A nanobody against a ricin B lectin domain protein from Candolleomyces

The starting design is a 114-residue nanobody that sits over a loop of the target, a ricin B lectin domain-containing protein from Candolleomyces. The target sequence may cover just one domain.

Target: MALVVGKKIITNVQHFNRVADLEGSAVNAPIIGFKRHGQANQIFNFEPTENTQVKISIRVGNQDVYVASVDPSAGAPLRGVDGGVFSLYTVHQRPGEVFKISIESGGRDLFWTLENDAEKTRVTLQPENGGANQLWAPEAV

Starting nanobody: QVQLQESGGGLVQAGGSLRLSCAASGSISSSSFMGWYRQAPGKQREFVAISYGALNNAAGSVKGRFTISRDNAKNTVYLQMNSLEPEDTAVYYCNVRDGHDLYWGQGTQVTVSA

Backbone model:
């Protein structure tokens, strides 16, 4: 299966009226679920590294911020941070042209999860739950 | 403008089956999201099942009993509900997202008696 690479808008499969969004297009803001509008703060650039890992960036003004999980634990938010800080995420291709995104913490994988469809609900790291709220559908930009 | 029409709801005894249909009045992309949600009295609306491309997935609480399928030629999504329980009693809503457009059906009542 092809690795997710380049600029994408990513839709939560369970909550498909929500895409991943850097709140307020602001440095150090959380990643949230928001209605799709296609502006820069909804465009996530998947930059491949070794293996299946990626760095994920968003354009804020004249700079790129990177998605980071400073203290990855269950329930932890994801943030767009500056200063050259980033986290390495693993992209897991899944049947049906969707994918999951994980980071290892304490010997287990934690997945990008949207728990409900309320506007501005934070995307958080959660243990694998088998549900479509941990599946994301890419839209090329 | 696309409109969604649910059908197939009704009253059924526990252990029974129903098949819900949701037909769109216009053409829907084969890459659209089509899904089913339900809301019981006094509860929040909850996810039931999703069809997106080749993906068909059901919520854990109904997995193995409910199956979603779609017929893109008819712009219709189906929910086959087997082994129904009283806890499945709810209004079932069809939801479609096609690009930027989001559509909801009016809902169809499913009532499962003991």
């Amino acid at each position: 299966m092809a690795l997710v690479v380049g600029k994408k808008i990513i839709t939560n499969v369970q909550h498909f009226n929500r895409v991943a969004d850097l709140e307020g297009s602001a440095v150090n803001a959380p990643i949230i679920g928001f209605k799709r509008h296609g502006q820069a703060n909804q465009i996530f650039n998947f930059e491949p590294t070794e293996n299946t890992q990626v760095k994920i960036s968003i354009r804020v003004g004249n700079q790129d911020v990177y998605v980071a999980s400073v203290d990855p634990s269950a329930g932890a938010p994801l943030r767009g941070v500056d200063g050259g800080v980033f986290s390495l995420y693993t992209v897991h291709q899944r049947p049906g042209e969707v994918f999951k995104i994980s980071i290892e913490s304490g010997g287990r994988d934690l997945f990008w999860t949207l728990e409900n469809d309320a506007e501005k609900t934070r995307v958080t790291l959660q243990p694998e739950n088998g549900g479509a709220n941990q599946l994301w559908a890419p839209e090329a930009v | 403008q696309v409109q969604l029409q649910e059908s197939g709801g009704g009253l059924v005894q526990a252990g029974g089956s129903l098949r819900l249909s949701c037909a769109a009045s216009g053409s829907i992309s084969s890459s659209s999201f089509m899904g089913w949600y339900r809301q019981a009295p006094g509860k929040q609306r909850e996810f039931v099942a999703i069809s997106y491309g080749a993906l068909n997935n059901a919520a854990g609480s109904v997995k193995g009993r409910f199956t979603i399928s779609r017929d893109n030629a008819k712009n219709t999504v189906y929910l086959q509900m087997n082994s129904l329980e009283p806890e499945d009693t709810a209004v079932y809503y069809c939801n479609v997202r096609d690009g930027h457009d989001l559509y909801w059906g009016q809902g169809t009542q499913v009532t499962v008696s003991a």

Numbering runs sequentially along each chain and follows no antibody scheme. All structures and binding effects described here are computed, not measured in a laboratory.

The target's Phe16 is surrounded by the binder's Phe33, Tyr37, Ile50, Asn95 and Arg97. Framework residues Tyr37 and Phe47 meet the target's Gln14, CDR2 reaches its Val13, Val98 and Ala137, and CDR3 reaches its Thr11, Asn17 and Arg36. Each variant mutates the incumbent, the best design so far, and is compared with it.

Variant 1. F33V and G35L change CDR1, where Phe33 lies against the target's Thr11, Phe16 and Ala137, and Gly35 grazes Phe16. The modelled interface deteriorates sharply, leaving no reliable pose. Leucine may crowd Phe16, but the two mutations cannot be separated.

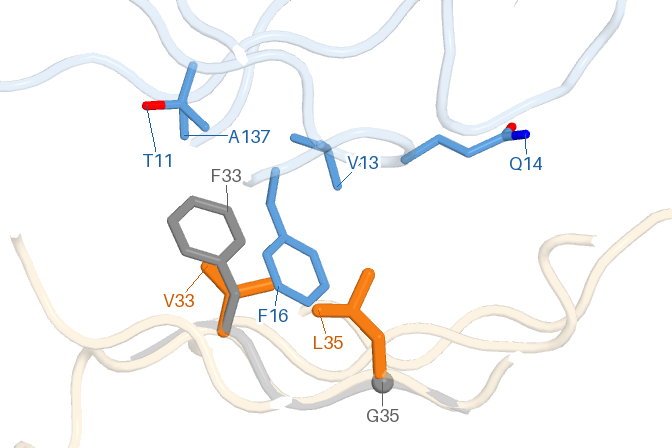
F33V and G35L on the earlier pose near target Thr11, Phe16 and Ala137, with old side chains gray, new ones orange and target residues blue. Dashes in these pictures mark polar contacts in a single prediction; some don't hold up in repeat predictions, and the text doesn't count them.

Variant 2. I50L alters a CDR2 contact with the target's Val13 and Phe16. R97Y replaces a CDR3 arginine that rests on Phe16 and hydrogen-bonds to its backbone and to Thr11, close to the like-charged Arg36. The pair is predicted to diminish binding greatly. No dependable pose emerges, perhaps because tyrosine cannot reproduce those bonds.

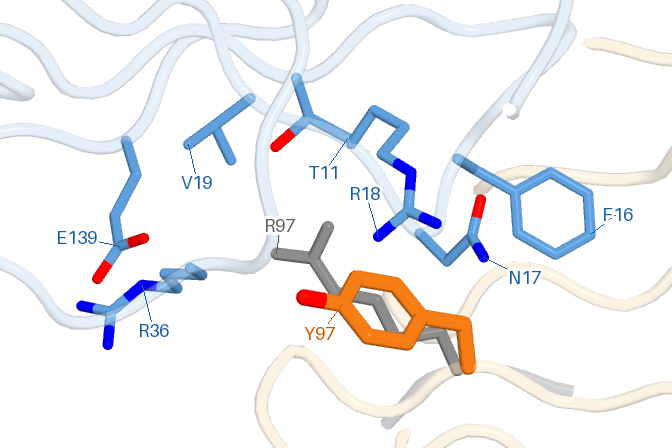
R97Y near target Thr11, Phe16 and Arg36.

Variant 3. L55E puts a charge in place of a CDR2 leucine touching the target's Val98. Predicted binding is essentially unchanged, and the incumbent stays. Glu55 forms a salt bridge with the target's Arg94 and leans on Leu135, which may just offset the lost hydrophobic contact.

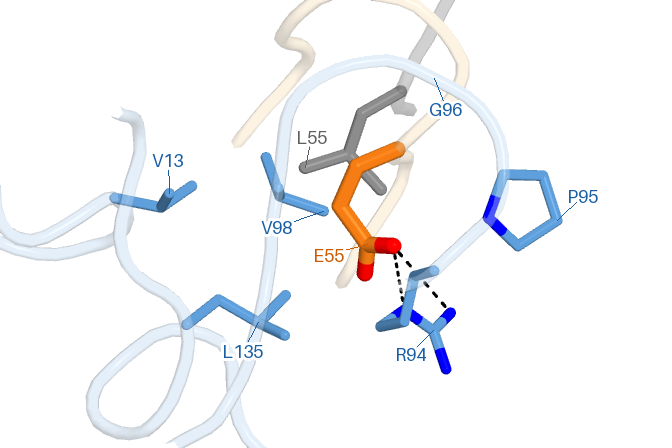
L55E near target Arg94, Val98 and Leu135.

Variant 4. F33R exchanges the ring touching the target's Thr11, Phe16 and Ala137 for a cation, while L102A trims a CDR3 contact with Asn17. Predicted binding falls steeply, and the binder has no trustworthy placement. Either a buried charge or reduced packing could be responsible.

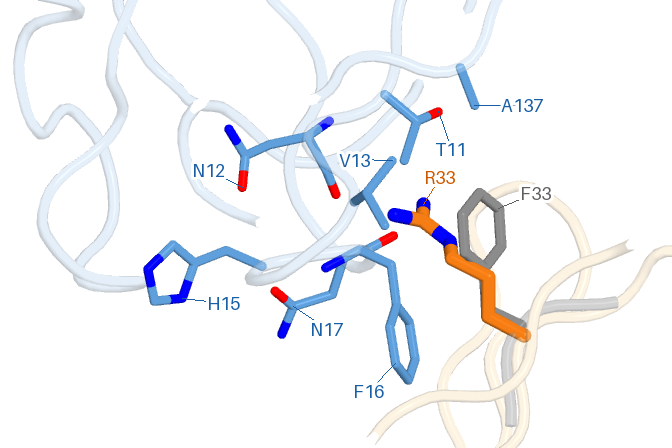
F33R on the earlier pose near target Thr11, Phe16 and Ala137.

Variant 5. G35D and N95S change two neighbors of the target's Phe16, which Gly35 brushes and Asn95 presses against. The modelled interface deteriorates severely, with no credible pose. An acid beside an aromatic ring is plausibly costly, though the shorter serine may also contribute.

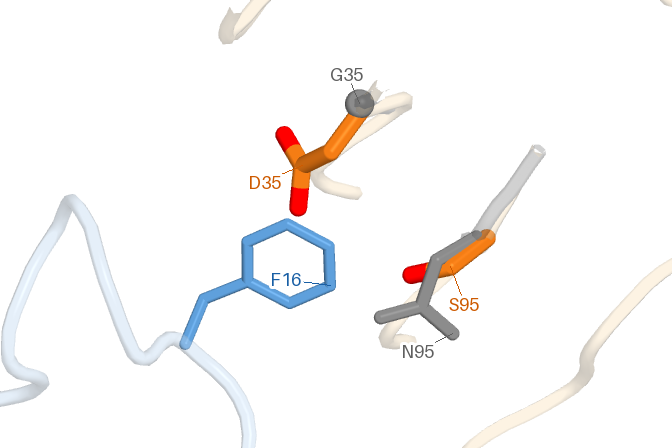
N95S and G35D on the earlier pose beside target Phe16.

Variant 6. L55S makes the leucine on the target's Val98 small and polar. This is predicted to diminish binding. Ser55 touches the target's Gly96 instead, and the binder's Asn57 settles against Ala132. Serine probably offers too little to replace the leucine's packing.

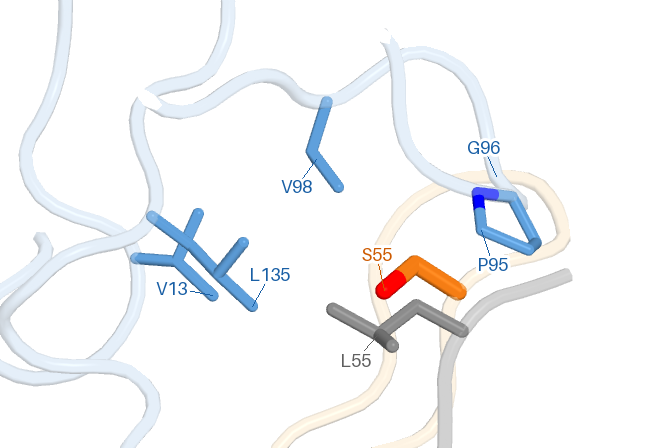
L55S near target Gly96, Val98 and Leu135.

Variant 7. N57H changes a CDR2 residue that skims the target's Ala132, and R97H removes the arginine bonded to Thr11 and the Phe16 backbone. Together they are predicted to diminish binding markedly, and the pose is uncertain. Histidine may be too short for those bonds, but its effect is not isolated.

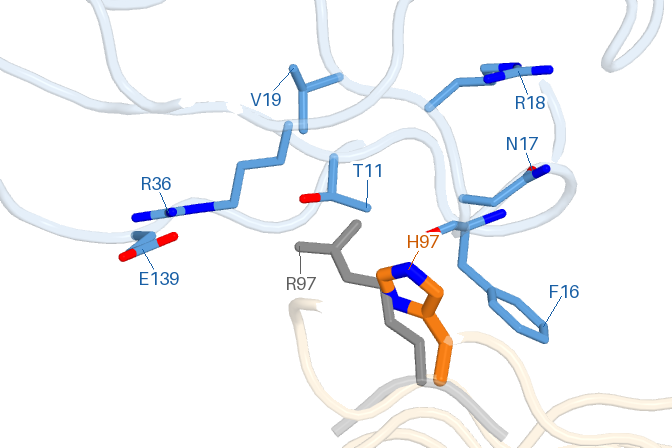
R97H near target Thr11, Phe16 and Arg36.

Variant 8. L102V shortens the CDR3 side chain lying against the target's Asn17. The modelled interface improves, and the incumbent now carries Val102. Valine keeps the contact, while the binder's Asn95 gains a hydrogen bond to Asn17 and His100 loses one to Arg36. The smaller side chain may let CDR3 fit more closely around Asn17.

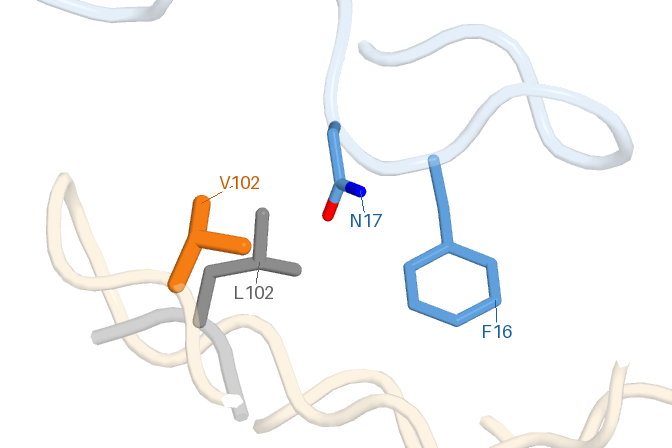
L102V beside target Phe16 and Asn17.

Variant 9. L55V shortens Leu55, which in this incumbent touches the target's Val13. Predicted binding declines. Val55 meets the target's Val98 and Leu135, and the binder's His100 regains its bond to Arg36, but Tyr37 comes off Phe16. A shorter side chain here may tilt the binder away from more useful packing.

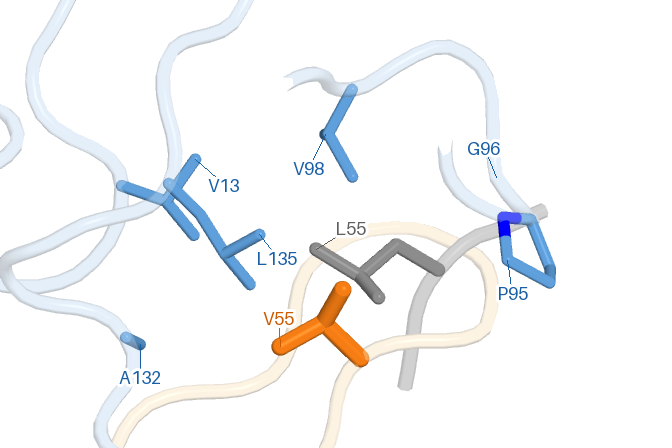
L55V near target Val13, Val98 and Leu135.

Variant 10. Y52M replaces the CDR2 ring resting on the target's Ala137. The modelled interface deteriorates badly. Met52 makes only glancing contact with Val98 and Ala137, suggesting that a flexible chain covers this patch less well than a broad, rigid ring.

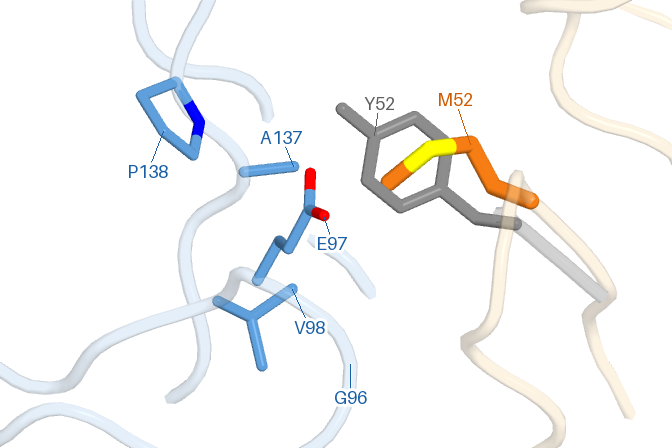
Y52M near target Val98 and Ala137.

Variant 11. Y52I removes the same ring from the target's Ala137. R97Q neutralizes the arginine, which retains its bonds to Thr11 and the Phe16 backbone and now also touches Asn17. A large loss of binding is predicted, with no reliable pose. Both replacements have less reach, and either could matter.

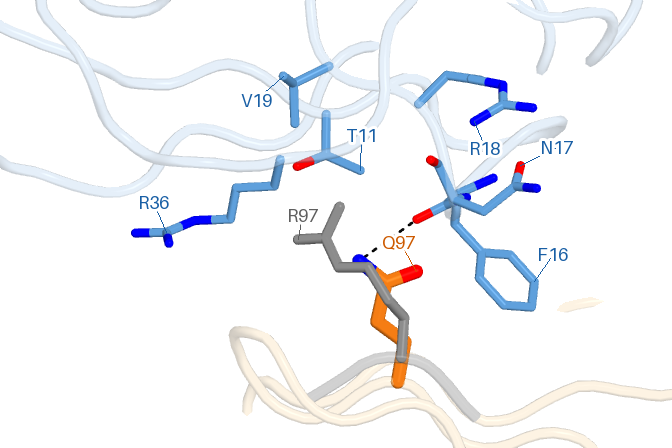
R97Q near target Thr11, Phe16 and Asn17.

Variant 12. Y52F deletes only the hydroxyl from the ring on the target's Ala137, while R97N shortens the side chain bridging Thr11 and Phe16. The modelled interface deteriorates drastically, and no convincing pose remains. R97N is the bigger chemical change and the likelier cause, although Y52F is not tested alone.

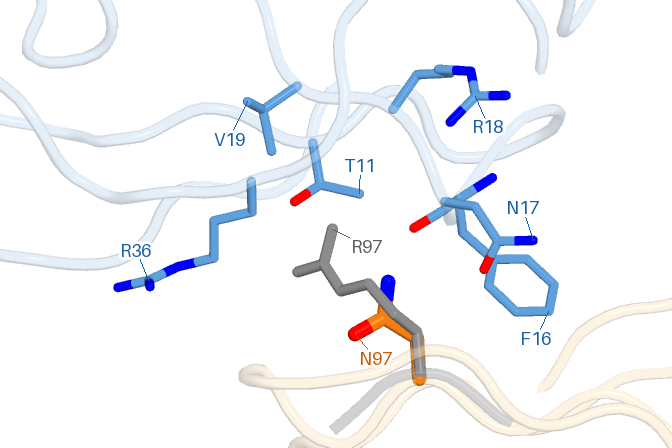
R97N on the earlier pose near target Thr11, Phe16 and Asn17.

Variant 13. R97K keeps the positive charge on the residue contacting the target's Thr11, Phe16 and Asn17. It is predicted to diminish binding substantially. Lys97 holds Phe16 and its backbone but loses Thr11 and Asn17. The binder's Phe33, Tyr37 and Ile50 each give up a contact, despite some gains elsewhere. In this setting, charge alone apparently cannot replace arginine's wider hydrogen bonding.

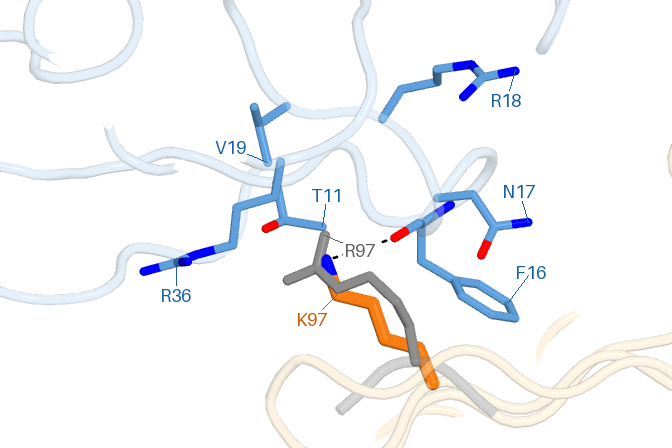
R97K near target Thr11, Phe16 and Asn17.

Variant 14. F33R and G35L replace the ring on the target's Thr11, Phe16 and Ala137 and the glycine next to Phe16. Predicted binding drops heavily, without a dependable pose. Charge and bulk may both disturb the space around Phe16, but neither is tested separately.

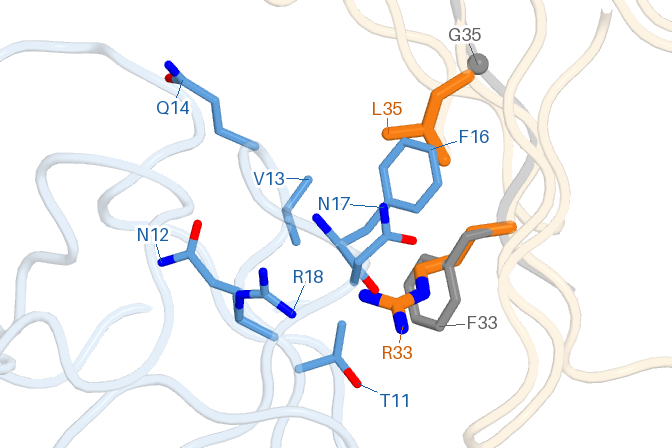
F33R and G35L on the earlier pose near target Thr11, Val13 and Phe16.

Variant 15. F33P replaces that same aromatic ring with proline, and N57D acidifies the residue skimming the target's Ala132. The pair is predicted to boost binding, and both mutations enter the incumbent. The pose shifts, with Pro33 touching only Phe16 and Asp57 grazing Gly131 and Ala132. The binder's Tyr37 leaves Gln14 and Phe16 to hydrogen-bond with His15 and pack against Asp117. Its Tyr52 leaves Ala137, and its Arg45 nears the target's like-charged Arg18. The new seating may explain the gain, but neither mutation can be credited alone.

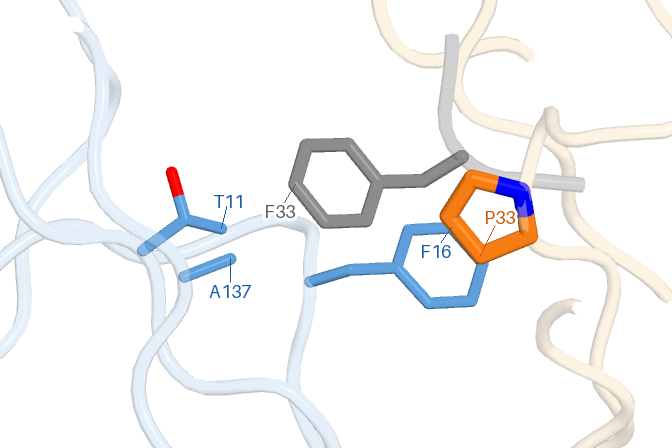
F33P near target Thr11, Phe16 and Ala137.

Variant 16. V96Y enlarges a CDR3 residue that has only faint contact with the target's Phe16. The modelled interface deteriorates greatly. The binder adopts a different pose in which Tyr96 has no stable target contact, so the ring may be disrupting the shape of CDR3.

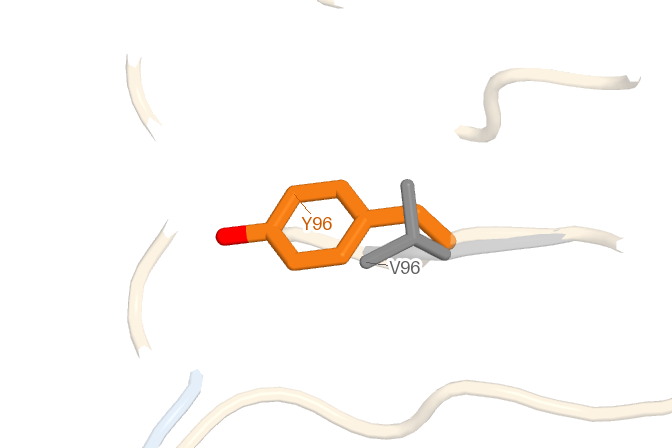
V96Y with the old binder laid onto the new pose, and no target residue close enough to draw.

Variant 17. A54E changes a CDR2 residue with no lasting target contact. R97K replaces an arginine that, in the shifted pose, merely packs against the target's Phe16. The modelled interface improves, and both mutations are kept. Lys97 stays on Phe16 and hydrogen-bonds to Thr11, while Glu54 remains clear of the target. Lysine lost that bond in variant 13, so its value probably depends on the pose, though Glu54 could help indirectly.

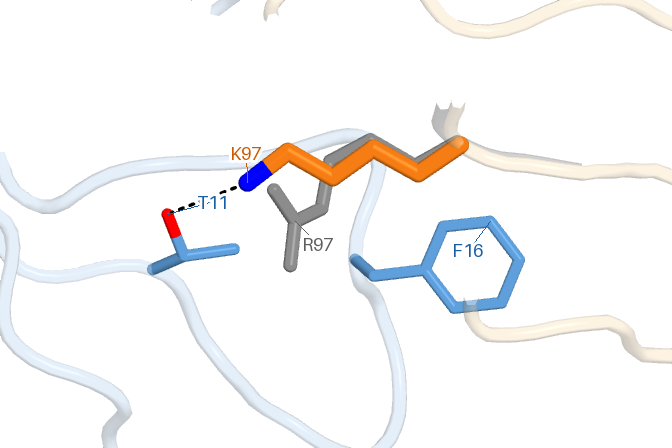
R97K beside target Thr11 and Phe16.

Variant 18. L55I reshapes a leucine that now only brushes the target's Val13, Ala132 and Leu135. Predicted binding holds about level, and the incumbent stays. Ile55 lightly touches Val13, Val98 and Leu135, while the binder's Ile50 loses its packing on Val13 and Gln14. Side chains of equal size seem interchangeable at this loose edge.

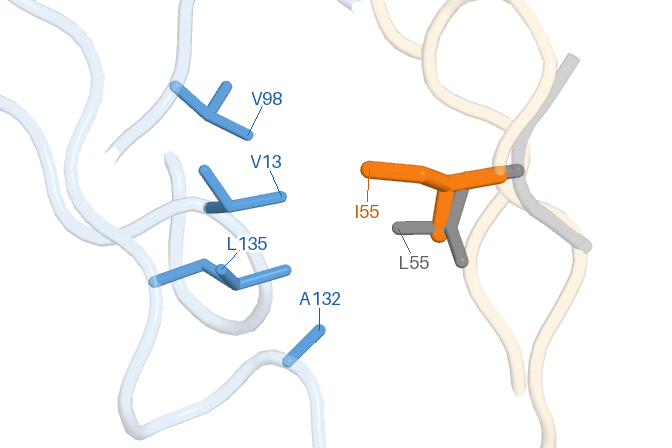
L55I near target Val13, Val98, Ala132 and Leu135.

The best design is variant 17, carrying F33P, A54E, N57D, R97K and L102V. It is predicted to bind far better than the start, and its interface is modelled with confidence.

Final nanobody: QVQLQESGGGLVQAGGSLRLSCAASGSISSSSPMGWYRQAPGKQREFVAISYGELNDAAGSVKGRFTISRDNAKNTVYLQMNSLEPEDTAVYYCNVKDGHDVYWGQGTQVTVSA

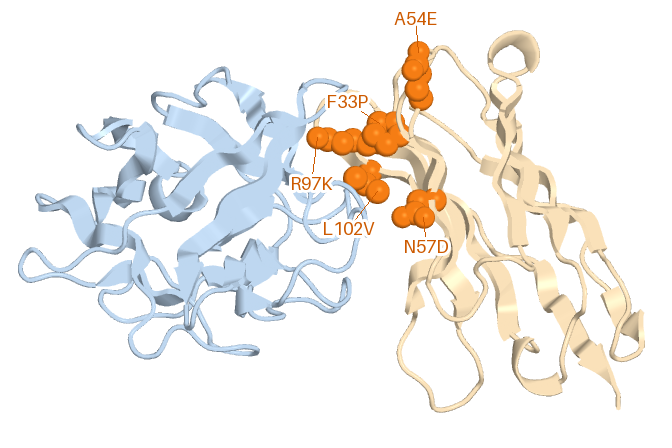
The final complex, with the target pale blue, the binder pale orange and side chains that differ from the start as orange spheres.

The predictions favor a binder that encloses the target's Phe16, here with Pro33, Ile50, Asn95, Lys97 and Val102. Binder position 97 does best with a long cationic side chain that reaches Thr11: arginine in the original pose, lysine alongside Glu54 in the shifted one. Valine is preferred to leucine at 102, beside Asn17. Proline at 33 is supported only together with Asp57.

Around this center, the models favor an aromatic ring at binder position 52, where tyrosine covers the target's Val13 and Val98, and leucine or isoleucine at 55, with glutamate also tolerated in the original pose. The framework contributes too, although these residues are never mutated. Tyr37 hydrogen-bonds to the target's His15, Phe47 lies on Gln14 and His15, and Arg45 forms a salt bridge with Asp117.

The predictions argue against serine or valine at binder position 55, methionine at 52 and tyrosine at 96. On weaker evidence from paired mutations, they also disfavor bulk or charge at 35, arginine or valine at 33, and neutral residues at 97. These preferences are worth rechecking whenever the pose moves.